How does a protein hold on to a surface that is both greasy and positively charged? Our site, on an HxlR family transcriptional regulator from Devosiaceae, is a largely helical patch where leucines and a proline lie among arginines and a histidine. A binder has to cover the hydrocarbon while leaving the polar groups with partners, or with access to water.

The target sequence is: MNTDALRHSNVLPGAVHDRANCPVDTAISVIAGKWKLLLLRPLYLHGPLRYNALLRLASPIAAKELTRNLHELEYAGLVKRRPQDDTNSDAYELTELGKTLEQTFRALGEFGTTYLRSRRAT

We start from this nanobody: QVQLVESGGGLVQPRGSLRLSCAASGFTIRNYLMSWYRQAPGKEREMVSTIIVSDNSKNYSDSVKGRFTISRDNAKNTVYLHMNSLKPEDTAVYYCNAQSLLGNPWGQGTQVTVSS

Every structure and every change in binding here is computed, and none is measured. Residues are numbered sequentially along each chain, without an antibody numbering scheme.

At the outset, the binder's Leu33, in CDR1, rests on target Pro42 and His46. CDR2 gathers around that histidine and also reaches target Arg56. In CDR3, Gln99 hydrogen-bonds to target Arg41, while the framework's Glu44 forms a salt bridge with target Arg106. This design is our first running best. Substitutions are always in the binder, and each variant is built from the running best and compared with it.

## Positions 97 and 104

With tryptophan in place of Asn97 and arginine in place of Asn104, predicted binding weakens. Of these CDR3 residues, Asn97 only grazes target Arg41, and Asn104 has no lasting contact. The variant cannot be placed reliably on the target. Added bulk or positive charge near an arginine may be unwelcome, but we cannot separate the two, and we keep neither.

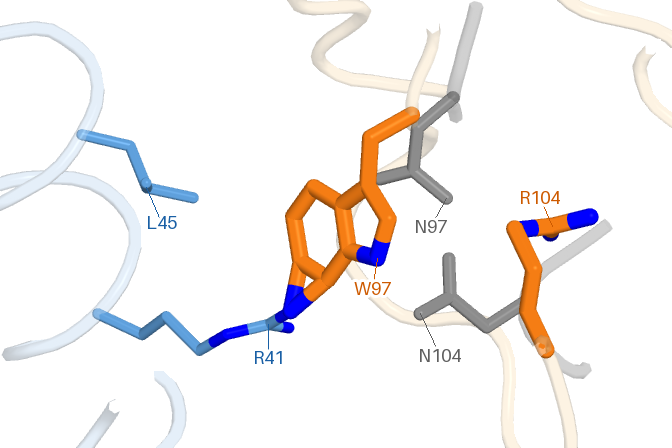
Tryptophan in place of Asn97 and arginine in place of Asn104, with old side chains gray, new ones orange, and target Arg41 and Leu45 blue. These views use one predicted model apiece and draw its polar contacts as dashes; some don't hold up in repeat predictions, and the text doesn't count them.

## Position 32

Following the substitution of histidine in place of Tyr32, the modelled complex shows essentially unchanged binding. Either ring at this CDR1 position just brushes target Leu57, so there seems little to gain or lose. Tyrosine stays.

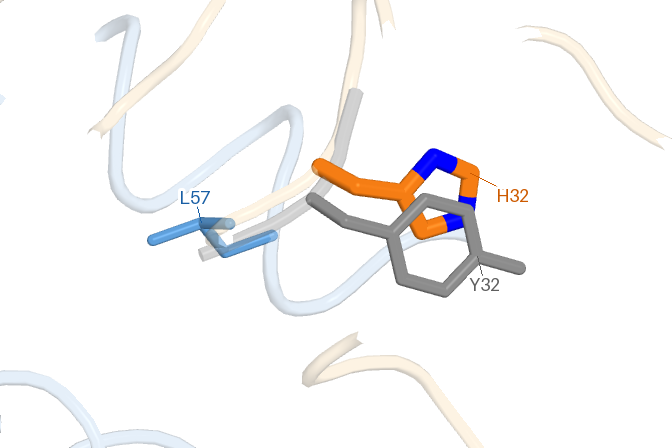
Histidine in place of Tyr32, with target Leu57.

## Position 52

For binding to the target, leucine in place of Ile52 is predicted to be beneficial. This CDR2 isoleucine lies against target His46 and Leu49, whereas leucine reaches target Leu57. Elsewhere, binder Leu33 also gains contact with that leucine, and the framework's Met47 meets target Leu45. Moving the side chain's branch one carbon outward apparently lets the nonpolar surfaces fit together better. This becomes the running best.

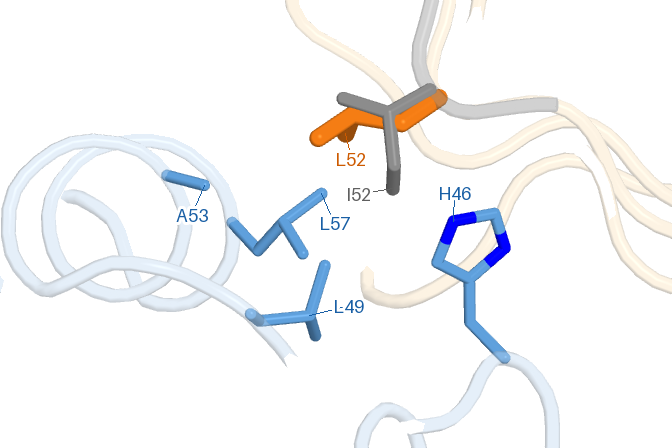
Leucine in place of Ile52, with target His46, Leu49, Ala53 and Leu57.

## Positions 33 and 99

With valine in place of Leu33 and isoleucine in place of Gln99, predicted binding weakens sharply. Leu33 covers target Pro42, His46 and Leu57, and Gln99 hydrogen-bonds to target Arg41. No dependable pose emerges for the variant. Valine has less reach, and isoleucine's side chain cannot make that bond, so either could be responsible. Both are dropped.

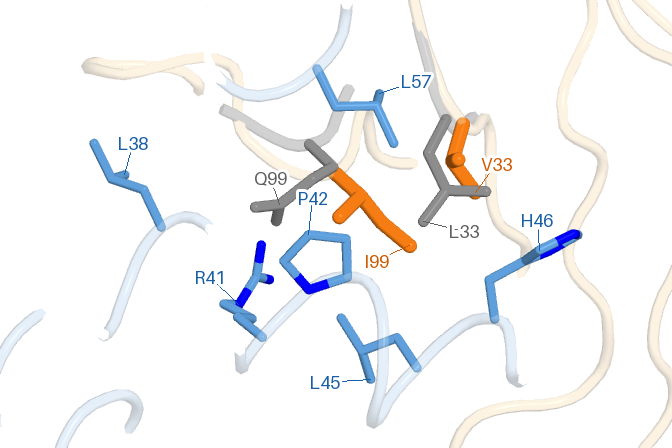
Valine in place of Leu33 and isoleucine in place of Gln99, with target Arg41, Pro42, His46 and Leu57.

## Methionine at 33

Following the substitution of methionine in place of Leu33, the modelled complex shows greatly impaired binding. Leucine's packing against target Pro42, His46 and Leu57 gives way to an uncertain pose. Methionine is also nonpolar, but longer, unbranched and more flexible, which suggests that shape matters here as well as greasiness. We keep leucine.

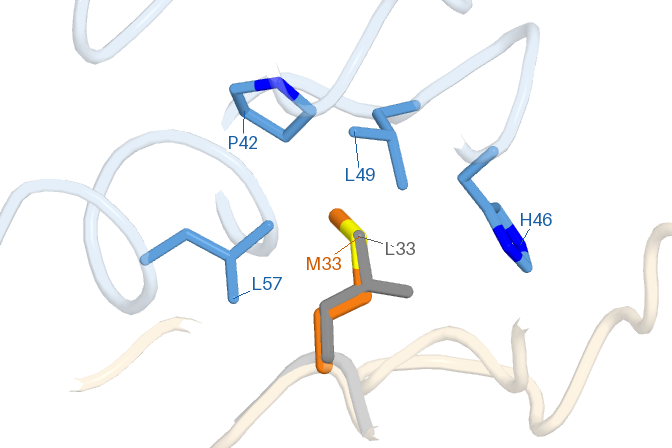
Methionine in place of Leu33, laid onto the earlier pose, with target Pro42, His46 and Leu57.

## Histidine at 33

For binding to the target, histidine in place of Leu33 is predicted to be strongly detrimental. We have no trustworthy arrangement to inspect, but a flat, polar ring is plausibly a poor match for the target proline and leucine that Leu33 covers. The running best stands.

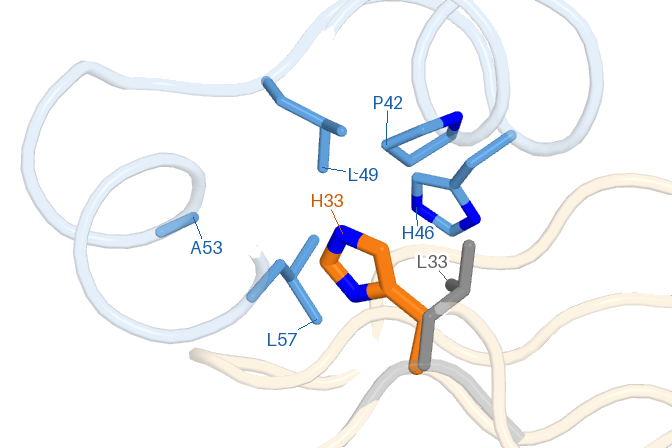
Histidine in place of Leu33, laid onto the earlier pose, with target Pro42, His46 and Leu57.

## Positions 58 and 59

With proline in place of Lys58 and leucine in place of Asn59, computed binding falls steeply. In CDR2, Lys58 skims target His46, while Asn59 leans on that histidine and hydrogen-bonds to the backbone of target Leu45. The variant's placement is unresolved. Leucine's side chain cannot supply the bond, and proline may distort the binder's backbone. Neither goes forward.

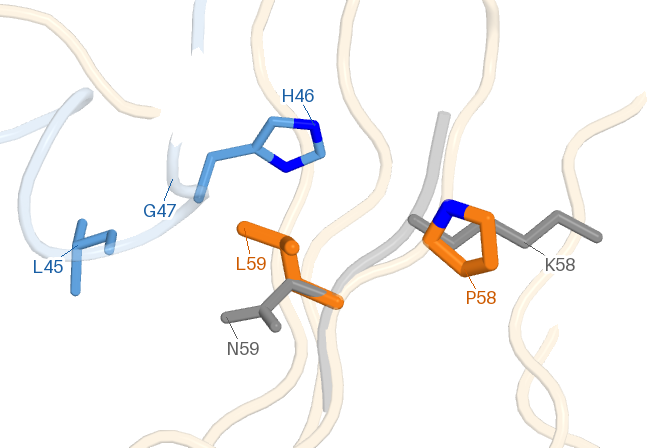
Proline in place of Lys58 and leucine in place of Asn59, laid onto the earlier pose, with target Leu45 and His46.

## Positions 30 and 99

Following the substitutions of glycine in place of Arg30 and glutamate in place of Gln99, the modelled complex shows improved binding. Position 30, in CDR1, has no steady contact before or after. At 99, the hydrogen bond to target Arg41 becomes a salt bridge, and packing shifts from target Pro42 to Leu45. Meanwhile binder Ser100 loses its hydrogen bond to the backbone of target Leu57.

Glutamate offers arginine an opposite charge in nearly the shape of glutamine, an attractive explanation, although removing the binder's arginine may help too. Both substitutions enter the running best.

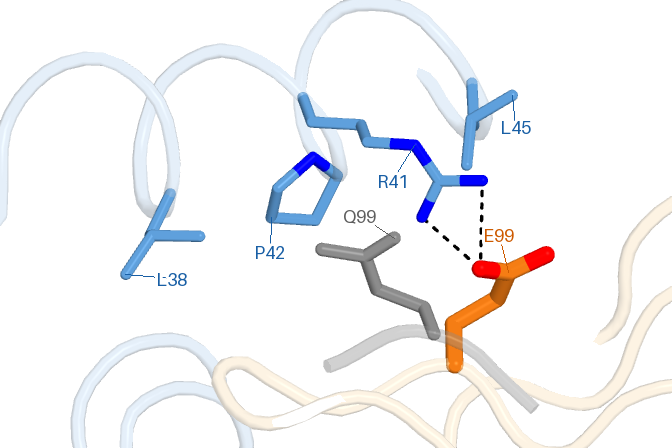
Glutamate in place of Gln99, with target Arg41, Pro42 and Leu45.

## Positions 52 and 101

For binding to the target, isoleucine in place of Leu52 together with phenylalanine in place of Leu101 is predicted to be highly detrimental. Position 52, which in the running best touches target His46 and Leu57, trades the latter for target Leu49. In CDR3, position 101 keeps target Leu38 but loses Ala58. Either change in packing could matter, and we retain both leucines.

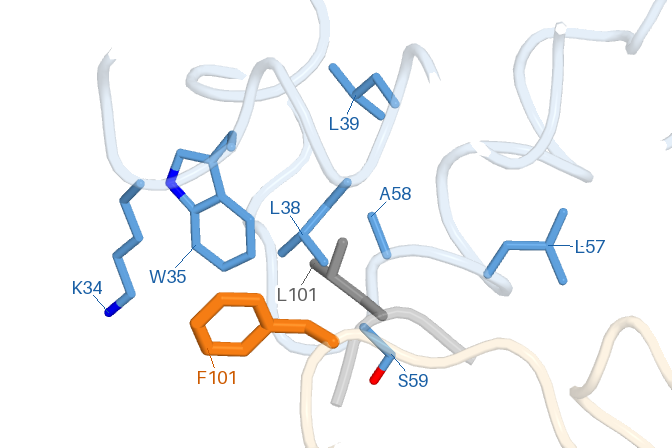
Phenylalanine in place of Leu101, with target Trp35, Leu38 and Ala58.

## Positions 33 and 52

With tyrosine in place of Leu33 and asparagine in place of Leu52, predicted binding is far weaker. Both binder leucines press against target His46 and Leu57, and without them no convincing pose appears. Tyrosine may crowd this shared patch, while asparagine offers it a polar amide. The pair is discarded.

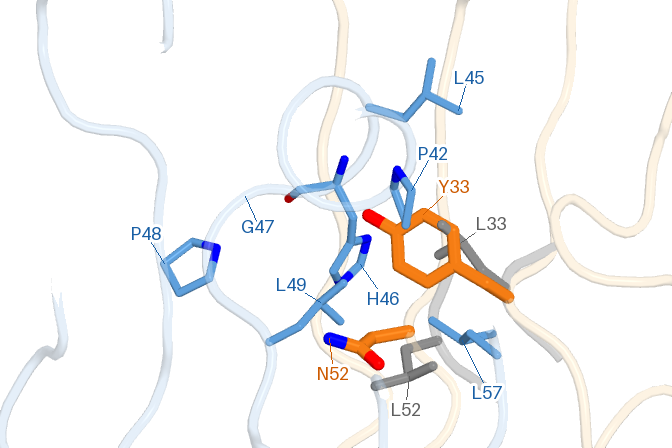
Tyrosine in place of Leu33 and asparagine in place of Leu52, laid onto the earlier pose, with target Pro42, His46 and Leu57.

## Valine at 33, asparagine at 102

Following the substitutions of valine in place of Leu33 and asparagine in place of Leu102, the modelled complex shows severely impaired binding. Its geometry is too uncertain to read. Since Leu102, in CDR3, has no stable contact, suspicion falls on shortening the side chain that spans target Pro42, His46 and Leu57, though valine is not tested alone. We keep neither.

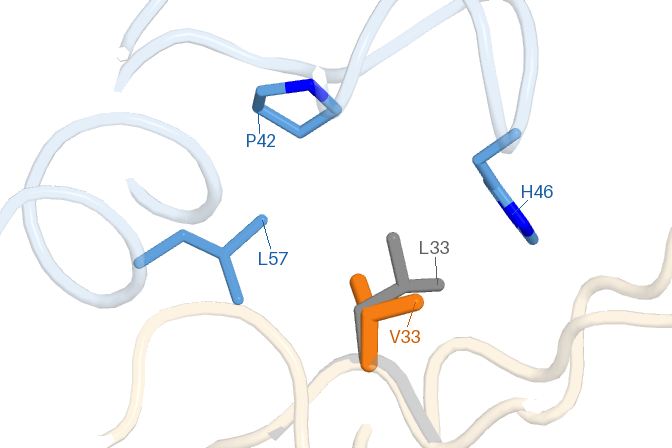
Valine in place of Leu33, laid onto the earlier pose, with target Pro42, His46 and Leu57.

## Position 101

For binding to the target, phenylalanine in place of Leu101 is predicted to be roughly neutral. Both side chains lie against target Leu38 and Ala58, and leucine stays. Because the ring is tolerated alone, its earlier pairing with Ile52 probably suffers from the isoleucine, or from the combination.

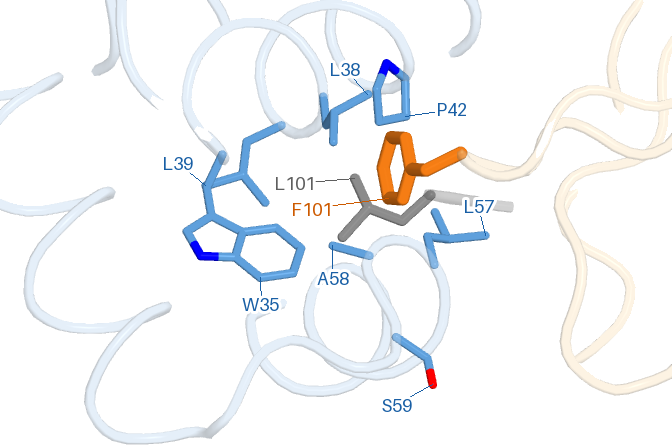
Phenylalanine in place of Leu101, with target Leu38, Pro42 and Ala58.

## Positions 30 and 52

With isoleucine in place of both Gly30 and Leu52, computed binding weakens greatly. Position 30 still finds no lasting partner, while position 52 again exchanges target Leu57 for Leu49. That recurring exchange strengthens the inference that leucine's reach toward target Leu57 matters. The running best is unchanged.

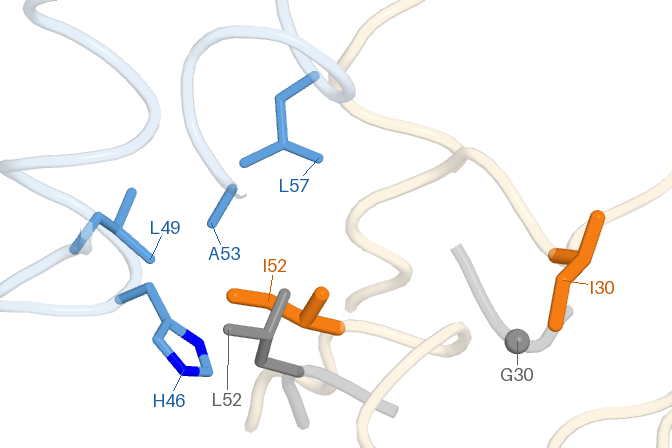
Isoleucine in place of Gly30 and Leu52, with target His46, Leu49 and Leu57.

## Positions 31 and 33

Following the substitutions of valine in place of Asn31 and tyrosine in place of Leu33, the modelled complex shows much poorer binding. Asn31, in CDR1, only glances off target Arg56 and Leu57, whereas Leu33 sits against target Pro42, His46 and Leu57. The variant has no reliable pose. An oversized ring at 33 is the likelier cause, but valine may contribute, and both are set aside.

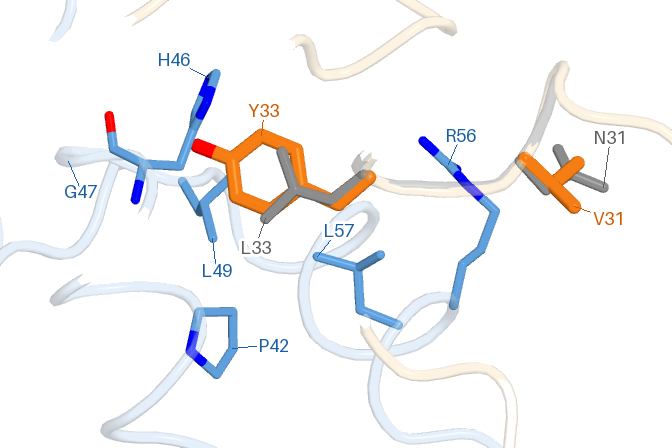
Valine in place of Asn31 and tyrosine in place of Leu33, laid onto the earlier pose, with target Pro42, His46, Arg56 and Leu57.

## Aspartate at 33, arginine at 102

For binding to the target, aspartate in place of Leu33 with arginine in place of Leu102 is predicted to be very detrimental. The new contacts cannot be established. Leu102 has no steady contact to lose, but aspartate would bring a charge against target Pro42 and Leu57, probably shedding water for little return. Neither is adopted.

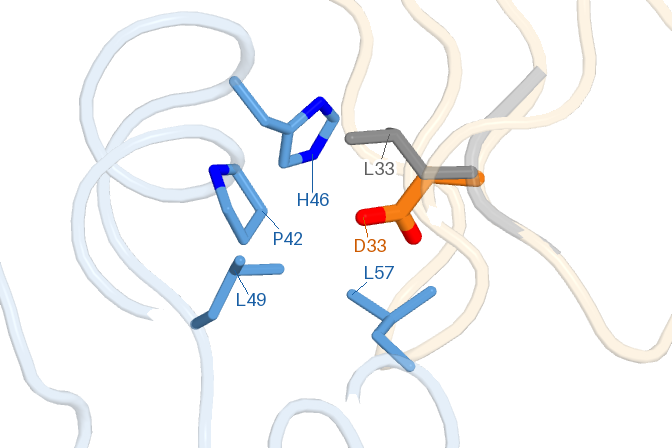
Aspartate in place of Leu33, laid onto the earlier pose, with target Pro42, His46 and Leu57.

## Positions 55 and 59

With tyrosine in place of Asp55 and leucine in place of Asn59, predicted binding drops sharply. Asp55, in CDR2, makes only slight contact with target Arg50, while Asn59 bonds to the backbone of target Leu45. The variant cannot be positioned with confidence. Losing that bond is a plausible cost in both Leu59 variants, though neither isolates it. We keep the existing residues.

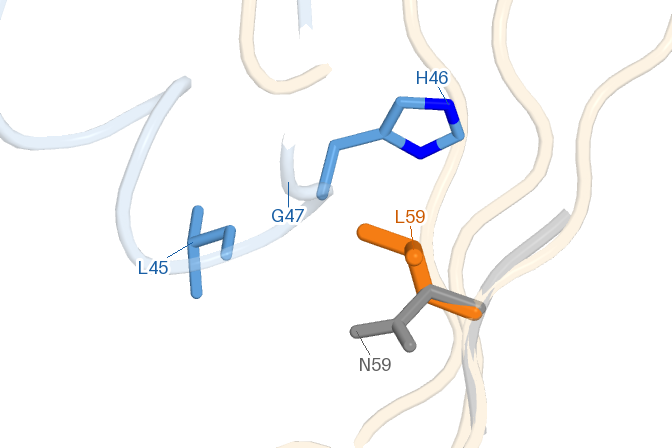
Leucine in place of Asn59, laid onto the earlier pose, with target Leu45, His46 and Gly47.

## Positions 52 and 57

Following the substitutions of tyrosine in place of Leu52 and alanine in place of Ser57, the modelled complex shows heavily impaired binding. Both original residues engage target His46, the leucine by packing and the serine by a hydrogen bond. With no clear pose, we can only infer that added bulk, a missing hydroxyl, or both upset this part of CDR2. Neither is kept.

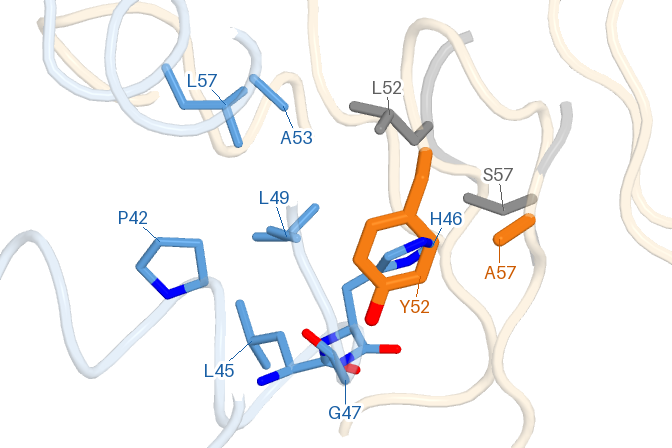
Tyrosine in place of Leu52 and alanine in place of Ser57, laid onto the earlier pose, with target His46, Leu49 and Leu57.

## Positions 100 and 102

For binding to the target, asparagine in place of Ser100 with arginine in place of Leu102 is predicted to be beneficial. In CDR3, serine scarcely reaches target Leu57, while the larger asparagine settles against it, and binder Leu33 gives up its own contact there. Position 102 has no persistent partner either way. The new packing may explain the gain, but so might a more water-friendly residue at 102. Both join the running best.

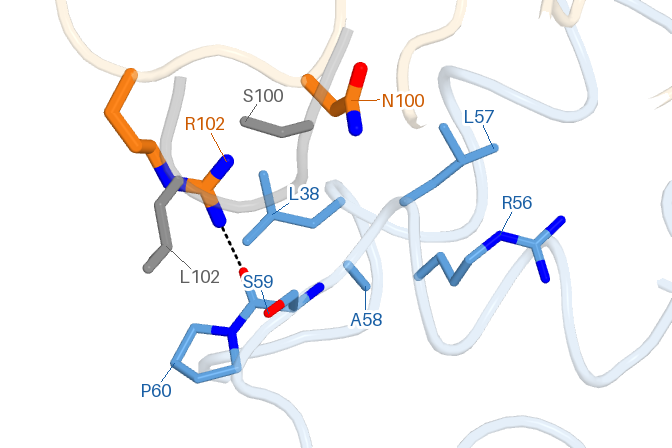
Asparagine in place of Ser100 and arginine in place of Leu102, with target Leu38, Leu57 and Ala58.

## Histidine at 33, leucine at 102

With histidine in place of Leu33 and leucine in place of Arg102, expected binding is much weaker. In the running best, Leu33 still covers target Pro42 and His46, and Arg102 has no regular contact. The variant yields no credible pose. Histidine alone at 33 has already been very costly in the predictions, so it could suffice here, leaving the effect at 102 unknown. Both are dropped.

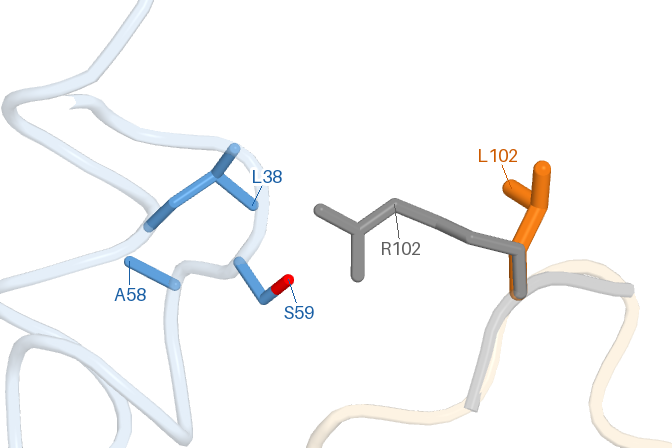
Leucine in place of Arg102, laid onto the earlier pose, with target Leu38, Ala58 and Ser59.

## What the target asks of a binder

The best design overall carries glycine in place of Arg30, leucine in place of Ile52, glutamate in place of Gln99, asparagine in place of Ser100 and arginine in place of Leu102. Its predicted binding is far better than that of the start, and its interface is modelled with moderate confidence.

Its sequence is: QVQLVESGGGLVQPRGSLRLSCAASGFTIGNYLMSWYRQAPGKEREMVSTILVSDNSKNYSDSVKGRFTISRDNAKNTVYLHMNSLKPEDTAVYYCNAENLRGNPWGQGTQVTVSS

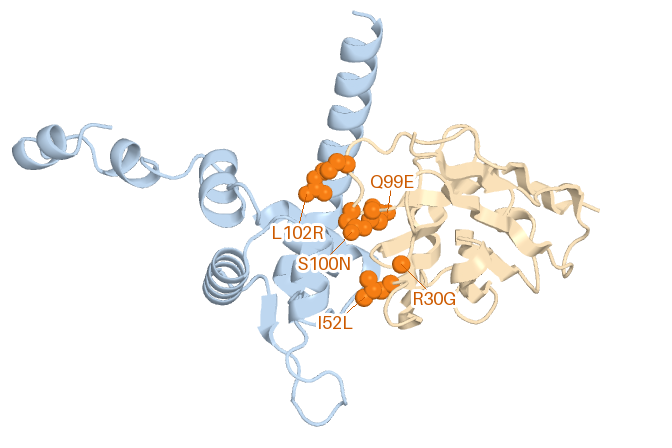
The whole final complex, with the target pale blue, the binder pale orange, and side chains that differ from the start as orange spheres.

The predictions favor a closely fitted nonpolar centre: binder Leu33 against target Pro42 and His46, and binder Leu52 against target His46 and Leu57. Single substitutions support both choices, and even near relatives, methionine at 33 or isoleucine at 52, fare worse.

Around that centre, they favor a partner for each polar group. Binder Thr50 and Ser57 hydrogen-bond to target His46, binder Ser54 to target Arg56, and binder Asn59 to the backbone of target Leu45, a residue also covered by the framework's Met47. Binder Glu99 and Tyr37 meet target Arg41, and binder Glu44 pairs with target Arg106. The binder's Asn100 adds packing on target Leu57, although its benefit, like that of Glu99, is seen only alongside a second substitution.

There is room for histidine at binder position 32 or phenylalanine at 101, with no predicted gain. What the predictions discourage is changing the shape or polarity of the leucines at 33 and 52 and, less certainly, removing the hydrogen-bonding side chains at binder positions 57, 59 and 99. They favor keeping leucine on the greasy centre, small polar groups around the target's histidine, and negative charge where a target arginine can meet it.